User: The target is ferroxidase from Kazachstania heterogenica.

Target sequence: MIKRLYSEKSTTSTNGMNVPKEIIDLPLNTYHNEADKILDSIFEQLEILSEDYPELIPEVELEHGVMTLKLAKLGPYVINKQPPNKQIWLASPVSGPNRFDFYQNEWISLRNNIKLIDLLNKEVKMAMPGHDITISKAIEY

Starting binder: MLTLEEKIEDDLIEIEIYLAFIEEEIKDAKEYSGSIIGEEAKEIAKINLKKLKKTINRFIKRVKELL

In silico complex, binder last:
């Protein structure tokens, strides 16, 4: 039972109204630096979890801005950089497609005000019941 | 433990994801043709295409196990 789940306007990060000027004006090199930073941080943390719990997280890969994550209980995820839109796209078997803009120092979906890191934590916690897991967006302190 | 049928279903979901992303990345590569943004879209599409090929091959092997 295969649907064209991700082929329509489901990939927009807004409700079709206004995109803040801060997002429109985000320099491309700042986009790449911030996107690589969050993806590298998430990858490193997920890789440690995958080593500790391979039966729950059988795969995590990051290659040139494309992350593949498999959560055994939930299914496959793909998390990509999308430079033309200065976005990060996430495809989840649970919550469907989401697009995140870099806004106010966060990767956030303006359509529903959900942060990338919060969505990821919610779903990873669903996949790892009985484990006290928190993924941070960066180690900055 | 996932059953073989559940693994096949996950492969199909993964294939759909790669196809959707590749479709958008190709549109972007055409729209921004001749620019660094267009080239970056092509590079991401190549990675997703490589992952798609790998997943299709795995799907085929698993389906053959049922036949």
């Amino acid at each position: 039972m295969i649907k064209r789940l991700y082929s329509e306007k489901s990939t927009t990060s807004t409700n079709g109204m206004n995109v803040p000027k801060e997002i429109i004006d985000l320099p491309l090199n700042t986009y790449h630096n911030e996107a690589d930073k969050i993806l590298d941080s998430i990858f490193e943390q997920l890789e440690i979890l995958s080593e500790d719990y391979p039966e729950l997280i059988p795969e995590v890969e990051l290659e040139h801005g494309v992350m593949t994550l498999k959560l055994a209980k939930l299914g496959p995820y793909v998390i990509n950089k999308q430079p033309p839109n200065k976005q990060i796209w996430l495809a989840s078997p649970v919550s469907g497609p989401n697009r995140f803009d870099f806004y106010q120092n966060e990767w956030i979906s303006l359509r529903n005000n959900i942060k990338l890191i919060d969505l990821l934590n919610k779903e990873v916690k669903m996949a790892m019941p009985g484990h006290d897991i928190t993924i941070s967006k960066a180690i900055e302190y | 433990m996932l059953t073989l049928e559940e693994k096949i279903e996950d492969d199909l979901i993964e294939i759909e994801i790669y196809l959707a992303f590749i479709e958008e990345e190709i549109k972007d590569a055409k729209e921004y043709s001749g620019s660094i943004i267009g080239e970056e879209a092509k590079e991401i599409a190549k990675i997703n295409l490589k992952k798609l090929k790998k997943t299709i091959n795995r799907f085929i092997k698993r389906v053959k196990e049922l036949l």

Expert: All structures and binding outcomes here are predictions, with no experiments behind them.

User: Is the binder with I44L and K54R predicted to bind more tightly than the start?

Expert: Yes, and it becomes the running best. In the binder's second helix, Leu44 keeps the contact with target Pro83 but leaves Lys81. Lys54 only grazes target Glu61, whereas Arg54 forms salt bridges with Glu59 and Glu61, and binder Asn48 gains a hydrogen bond to target Asn80. Either mutation could be responsible.

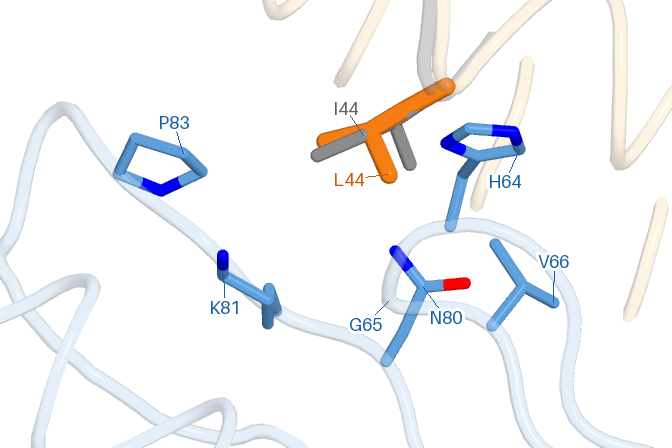
I44L near target Lys81 and Pro83, with the old side chain gray, the new one orange and target residues blue. Throughout, dashed lines are the polar contacts of just the one model drawn; the text follows the consensus of the predictions, so the two can differ.

User: E14F with I17V would impair recognition of the target. True?

Expert: True, predicted recognition suffers badly, and no reliable bound arrangement emerges. In the first helix, Glu14 pairs with target Lys70, while Ile17 rests against target Val78 and Ala91. Phenylalanine cannot make that salt bridge and valine has less reach, so both may contribute.

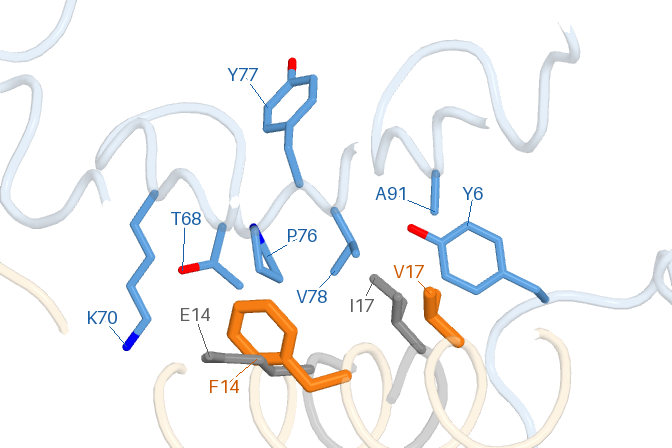
E14F and I17V near target Lys70, Pro76, Val78 and Ala91.

User: Do I37M and R58M leave binding intact?

Expert: No, they impair predicted binding. Ile37 sits against target Pro84, while Met37 only brushes that area. Met58 removes a positive charge near target Lys70 but finds no lasting contact. Looser packing at 37 may outweigh any relief from repulsion.

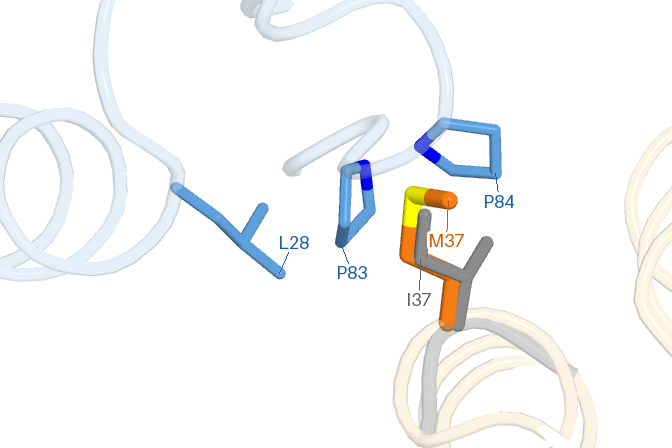
I37M near target Leu28, Pro83 and Pro84.

User: Does the design with F21Y and R54K bind more tightly than the running best?

Expert: No, it is predicted to bind far more weakly. Binder Phe21 lies across target Val78, Asn80, Trp89 and Ala91, and tyrosine loses Ala91. Lys54 keeps the bridge to target Glu61 but loses Glu59. A hydroxyl may suit the largely nonpolar patch poorly, though this pair cannot settle that.

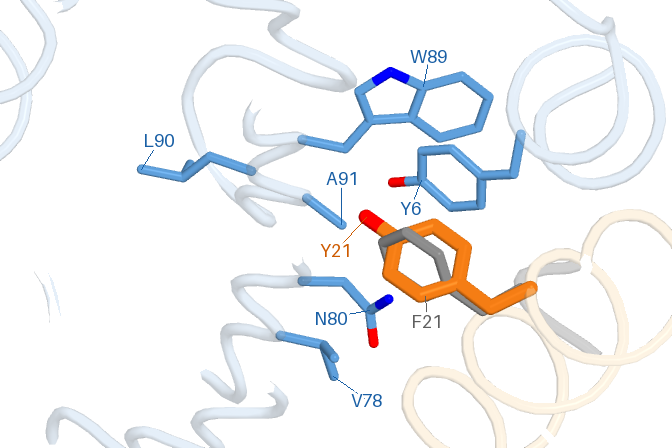
F21Y near target Val78, Asn80, Trp89 and Ala91.

User: Would E24Q impair recognition?

Expert: No, predicted recognition improves, making this the running best. Both side chains lie against target Trp89, and binder Phe21 actually loses its contact with target Ala91. The contacts don't explain the gain, but a neutral amide may sit more comfortably than a charge beside the aromatic ring.

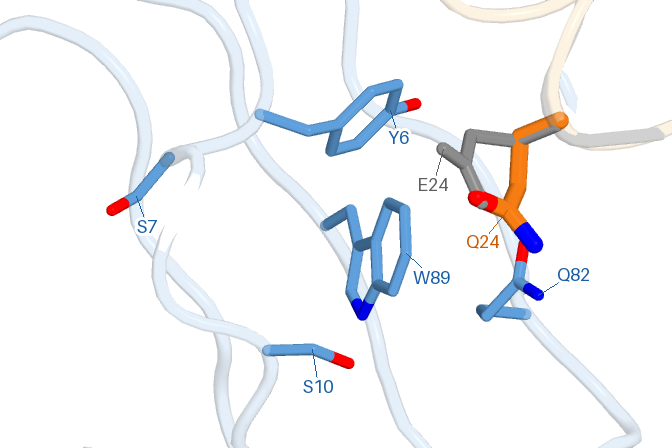
E24Q near target Gln82 and Trp89.

User: Does binding survive F21Y with Q24E?

Expert: It is predicted to weaken sharply. Tyr21 hydrogen-bonds to the target backbone at Val78, Trp89 and Ala91 but loses Tyr6, and Glu24 slips off target Trp89. The new bonds evidently don't compensate, though undoing the helpful glutamine clouds tyrosine's share.

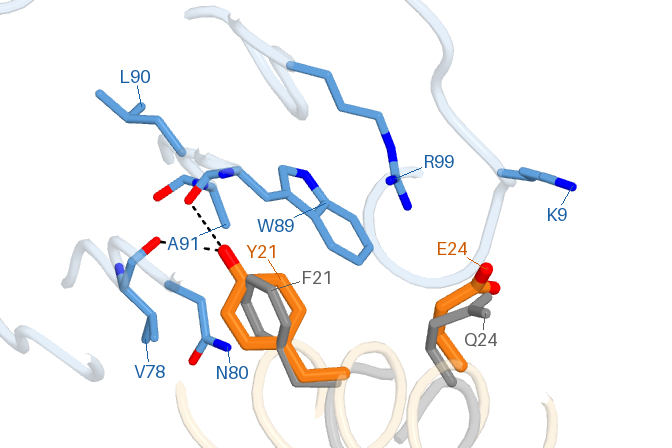
F21Y and Q24E near target Val78, Asn80, Trp89 and Ala91.

User: Does L44I alone tighten binding?

Expert: No, predicted binding is much weaker. Ile44 keeps target Pro83 and regains Lys81, so the contacts don't account for the drop. Leucine may fit better or favor the helix more, which suggests it contributed to the earlier gain alongside K54R.

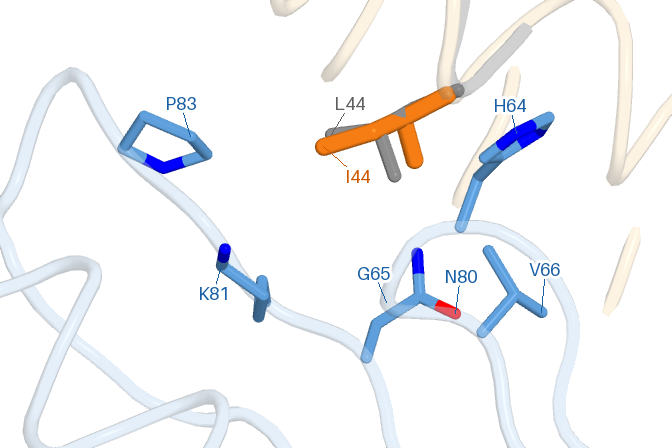
L44I near target Lys81 and Pro83.

User: Q24W would impair recognition. True?

Expert: True, and severely in the prediction. Gln24 lies against target Trp89, whereas Trp24 leaves it for Lys9 and Gln82. The bulky ring probably cannot fit where glutamine does.

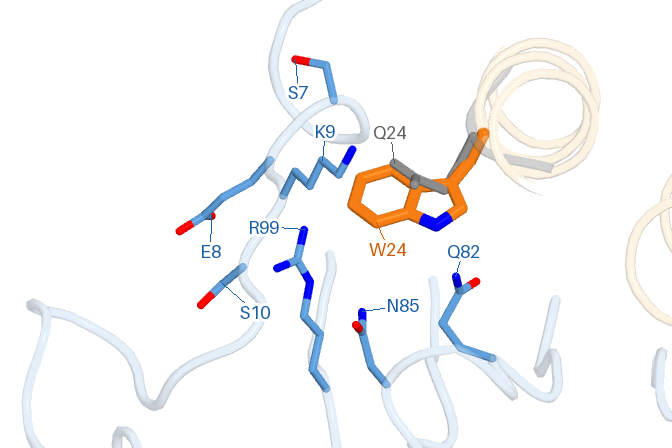
Q24W near target Lys9 and Gln82.

User: Do A20W and E40T leave binding intact?

Expert: No, predicted binding falls steeply, with no dependable placement on the target. Little Ala20 tucks against target Tyr6, where tryptophan may clash. Glu40 hydrogen-bonds to target His32 and touches Pro83, which threonine may be too short to do.

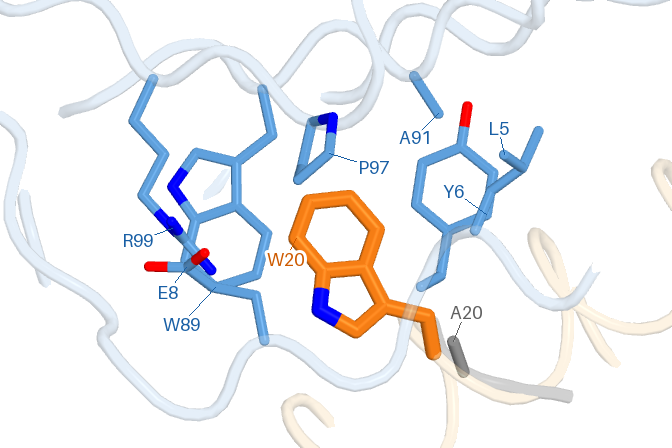
A20W near target Tyr6, Trp89 and Ala91.

User: Does the design with E14I and R54Y bind more tightly?

Expert: No, it is expected to be far weaker, and its position is uncertain. The mutations remove the charges that pair Glu14 with target Lys70 and Arg54 with target Glu59 and Glu61. Those salt bridges plausibly help align the helices.

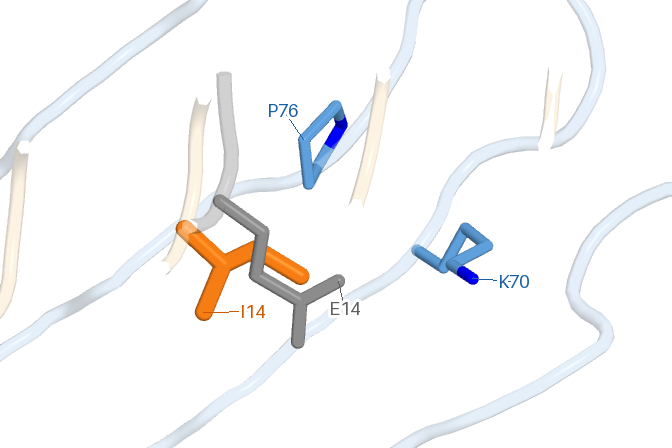
E14I near target Lys70 and Pro76.

User: Would D10N with I17M harm recognition?

Expert: No, the prediction improves, and this is the new running best. Asn10 touches target Pro76 just as aspartate does. Met17 keeps target Val78 and Ala91 and extends to Tyr6, Pro76, Tyr77, Ser92 and Pro93, while binder Phe21 regains Ala91. Flexible methionine seems to fill this surface better, though D10N may also help.

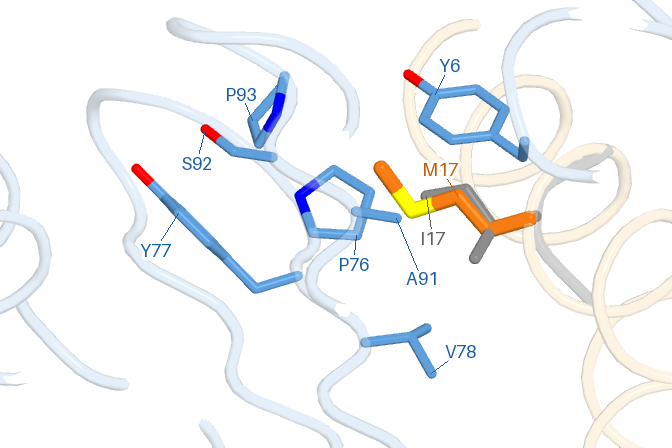
I17M near target Tyr6, Pro76, Val78, Ala91 and Pro93.

User: Does D28P leave binding intact?

Expert: No, the predicted loss is large. Pro28 still touches target Pro84 but lacks aspartate's hydrogen bond to Gln82. Binder Tyr32 also loses target Pro84, and binder Asn48 loses target Val66, suggesting that proline distorts the first helix and shifts the binder.

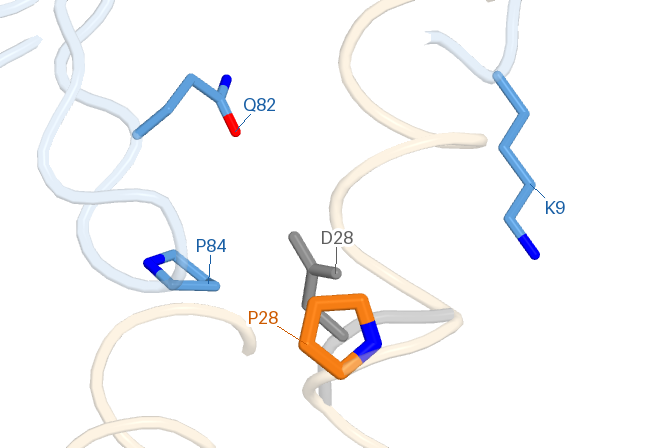
D28P near target Lys9, Gln82 and Pro84.

User: Do E25Q and I47V give tighter binding than the running best?

Expert: Yes, predicted binding is tighter, so both carry forward. Gln25 retains the hydrogen bond to target Asn80, and Val47 retains target Glu63, His64 and Val66. With the same partners throughout, the contacts don't reveal whether shedding charge or trimming bulk helps.

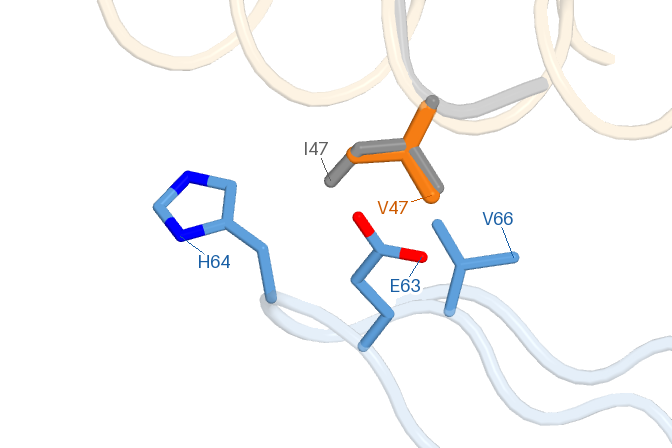
I47V near target Glu63, His64 and Val66.

User: E31I would impair recognition. True?

Expert: Not true; predicted recognition stays steady, and the running best stands. Glu31 has a salt bridge to target Lys9, while isoleucine makes no lasting contact. That bridge appears dispensable, perhaps because water competes for it.

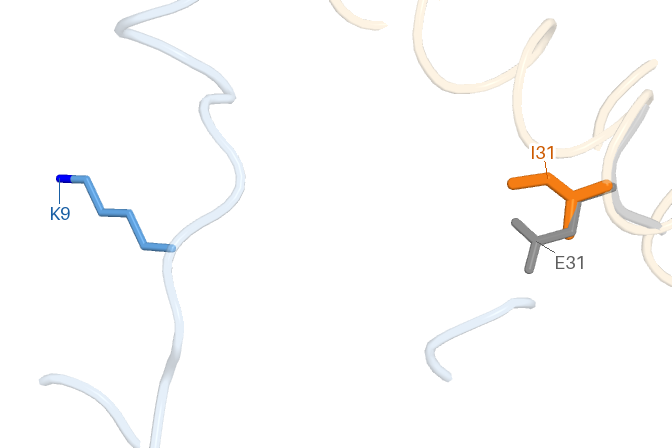
E31I near target Lys9.

User: Is binding preserved with F21L and E31R?

Expert: No, it is predicted to be much weaker. Leu21 keeps target Val78 and Asn80 but loses Trp89 and Ala91, and binder Gln25 loses its bond to Asn80. Arg31 gives up the bridge to target Lys9. Since that bridge seems expendable, the missing aromatic ring is the likelier cause, although arginine could also repel Lys9.

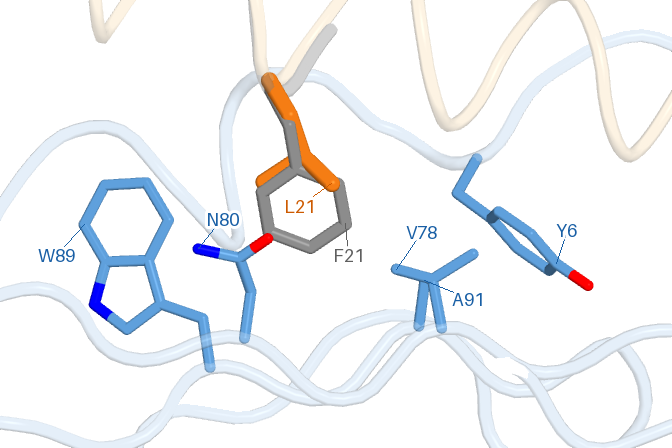
F21L near target Val78, Asn80, Trp89 and Ala91.

User: Does the design with R54K and R58W bind more tightly?

Expert: No, predicted binding is essentially unchanged, so neither is kept. Lys54 holds target Glu61 but loses Glu59. Trp58 removes the like charge near target Lys70 without gaining a partner. The effects may be small or may cancel, and they point toward F21Y as the main problem in its pairing with R54K.

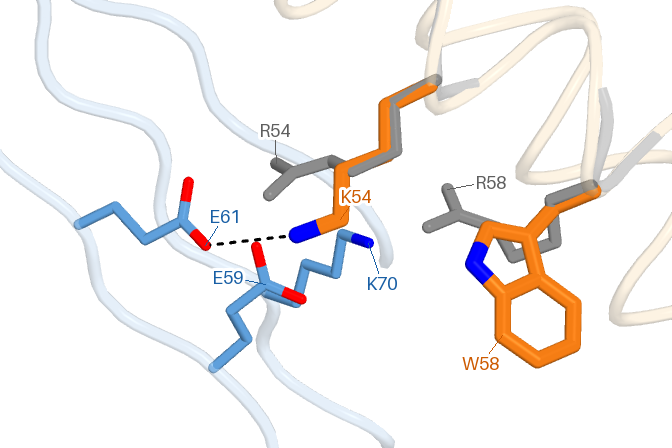
R54K and R58W near target Glu59, Glu61 and Lys70.

User: Would D28H with E40K impair recognition?

Expert: Yes, greatly in the prediction, and no trustworthy complex emerges. Asp28 pairs with target Lys9 and hydrogen-bonds to Gln82, while Glu40 bonds to target His32. Histidine removes one negative charge and lysine reverses the other, so either could disrupt this end of the interface.

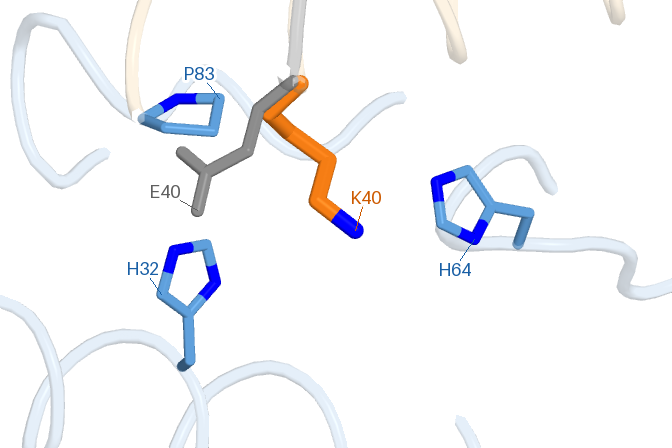
E40K near target His32, His64 and Pro83, with the variant overlaid on the earlier design's pose.

User: Which design is best overall, and what does this target want?

Expert: The best carries D10N, I17M, E24Q, E25Q, I44L, I47V and K54R. It has a confidently modelled interface and is predicted to bind far better than the start.

Final binder: MLTLEEKIENDLIEIEMYLAFIEQQIKDAKEYSGSIIGEEAKELAKVNLKKLKRTINRFIKRVKELL

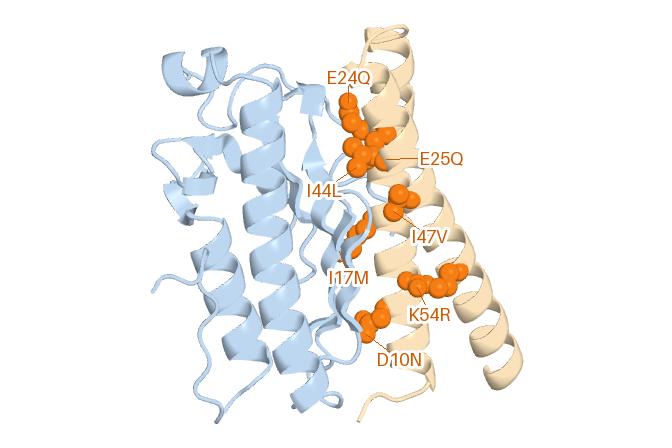
The final complex, with the target pale blue, the binder pale orange and side chains that differ from the start as orange spheres.

The predictions favor a nonpolar center on the first helix: flexible Met17 and aromatic Phe21 over target Val78 and Ala91, small Ala20 beside target Tyr6, and neutral Gln24 against target Trp89. On the second helix, they favor Leu44 by target Pro83 and probably Ile37 by Pro84.

Around that center, they favor complementary polar groups: binder Glu14 for target Lys70, Asp28 for target Lys9 and Gln82, Glu40 for target His32, and a positive residue at 54 for target Glu61. Binder positions 31 and 58 appear more forgiving.

They disfavor tryptophan at 24, proline at 28 and isoleucine at 44. Replacing Phe21, enlarging Ala20 or removing the acids at 14 and 40 also looks costly, though that evidence comes only from paired mutations.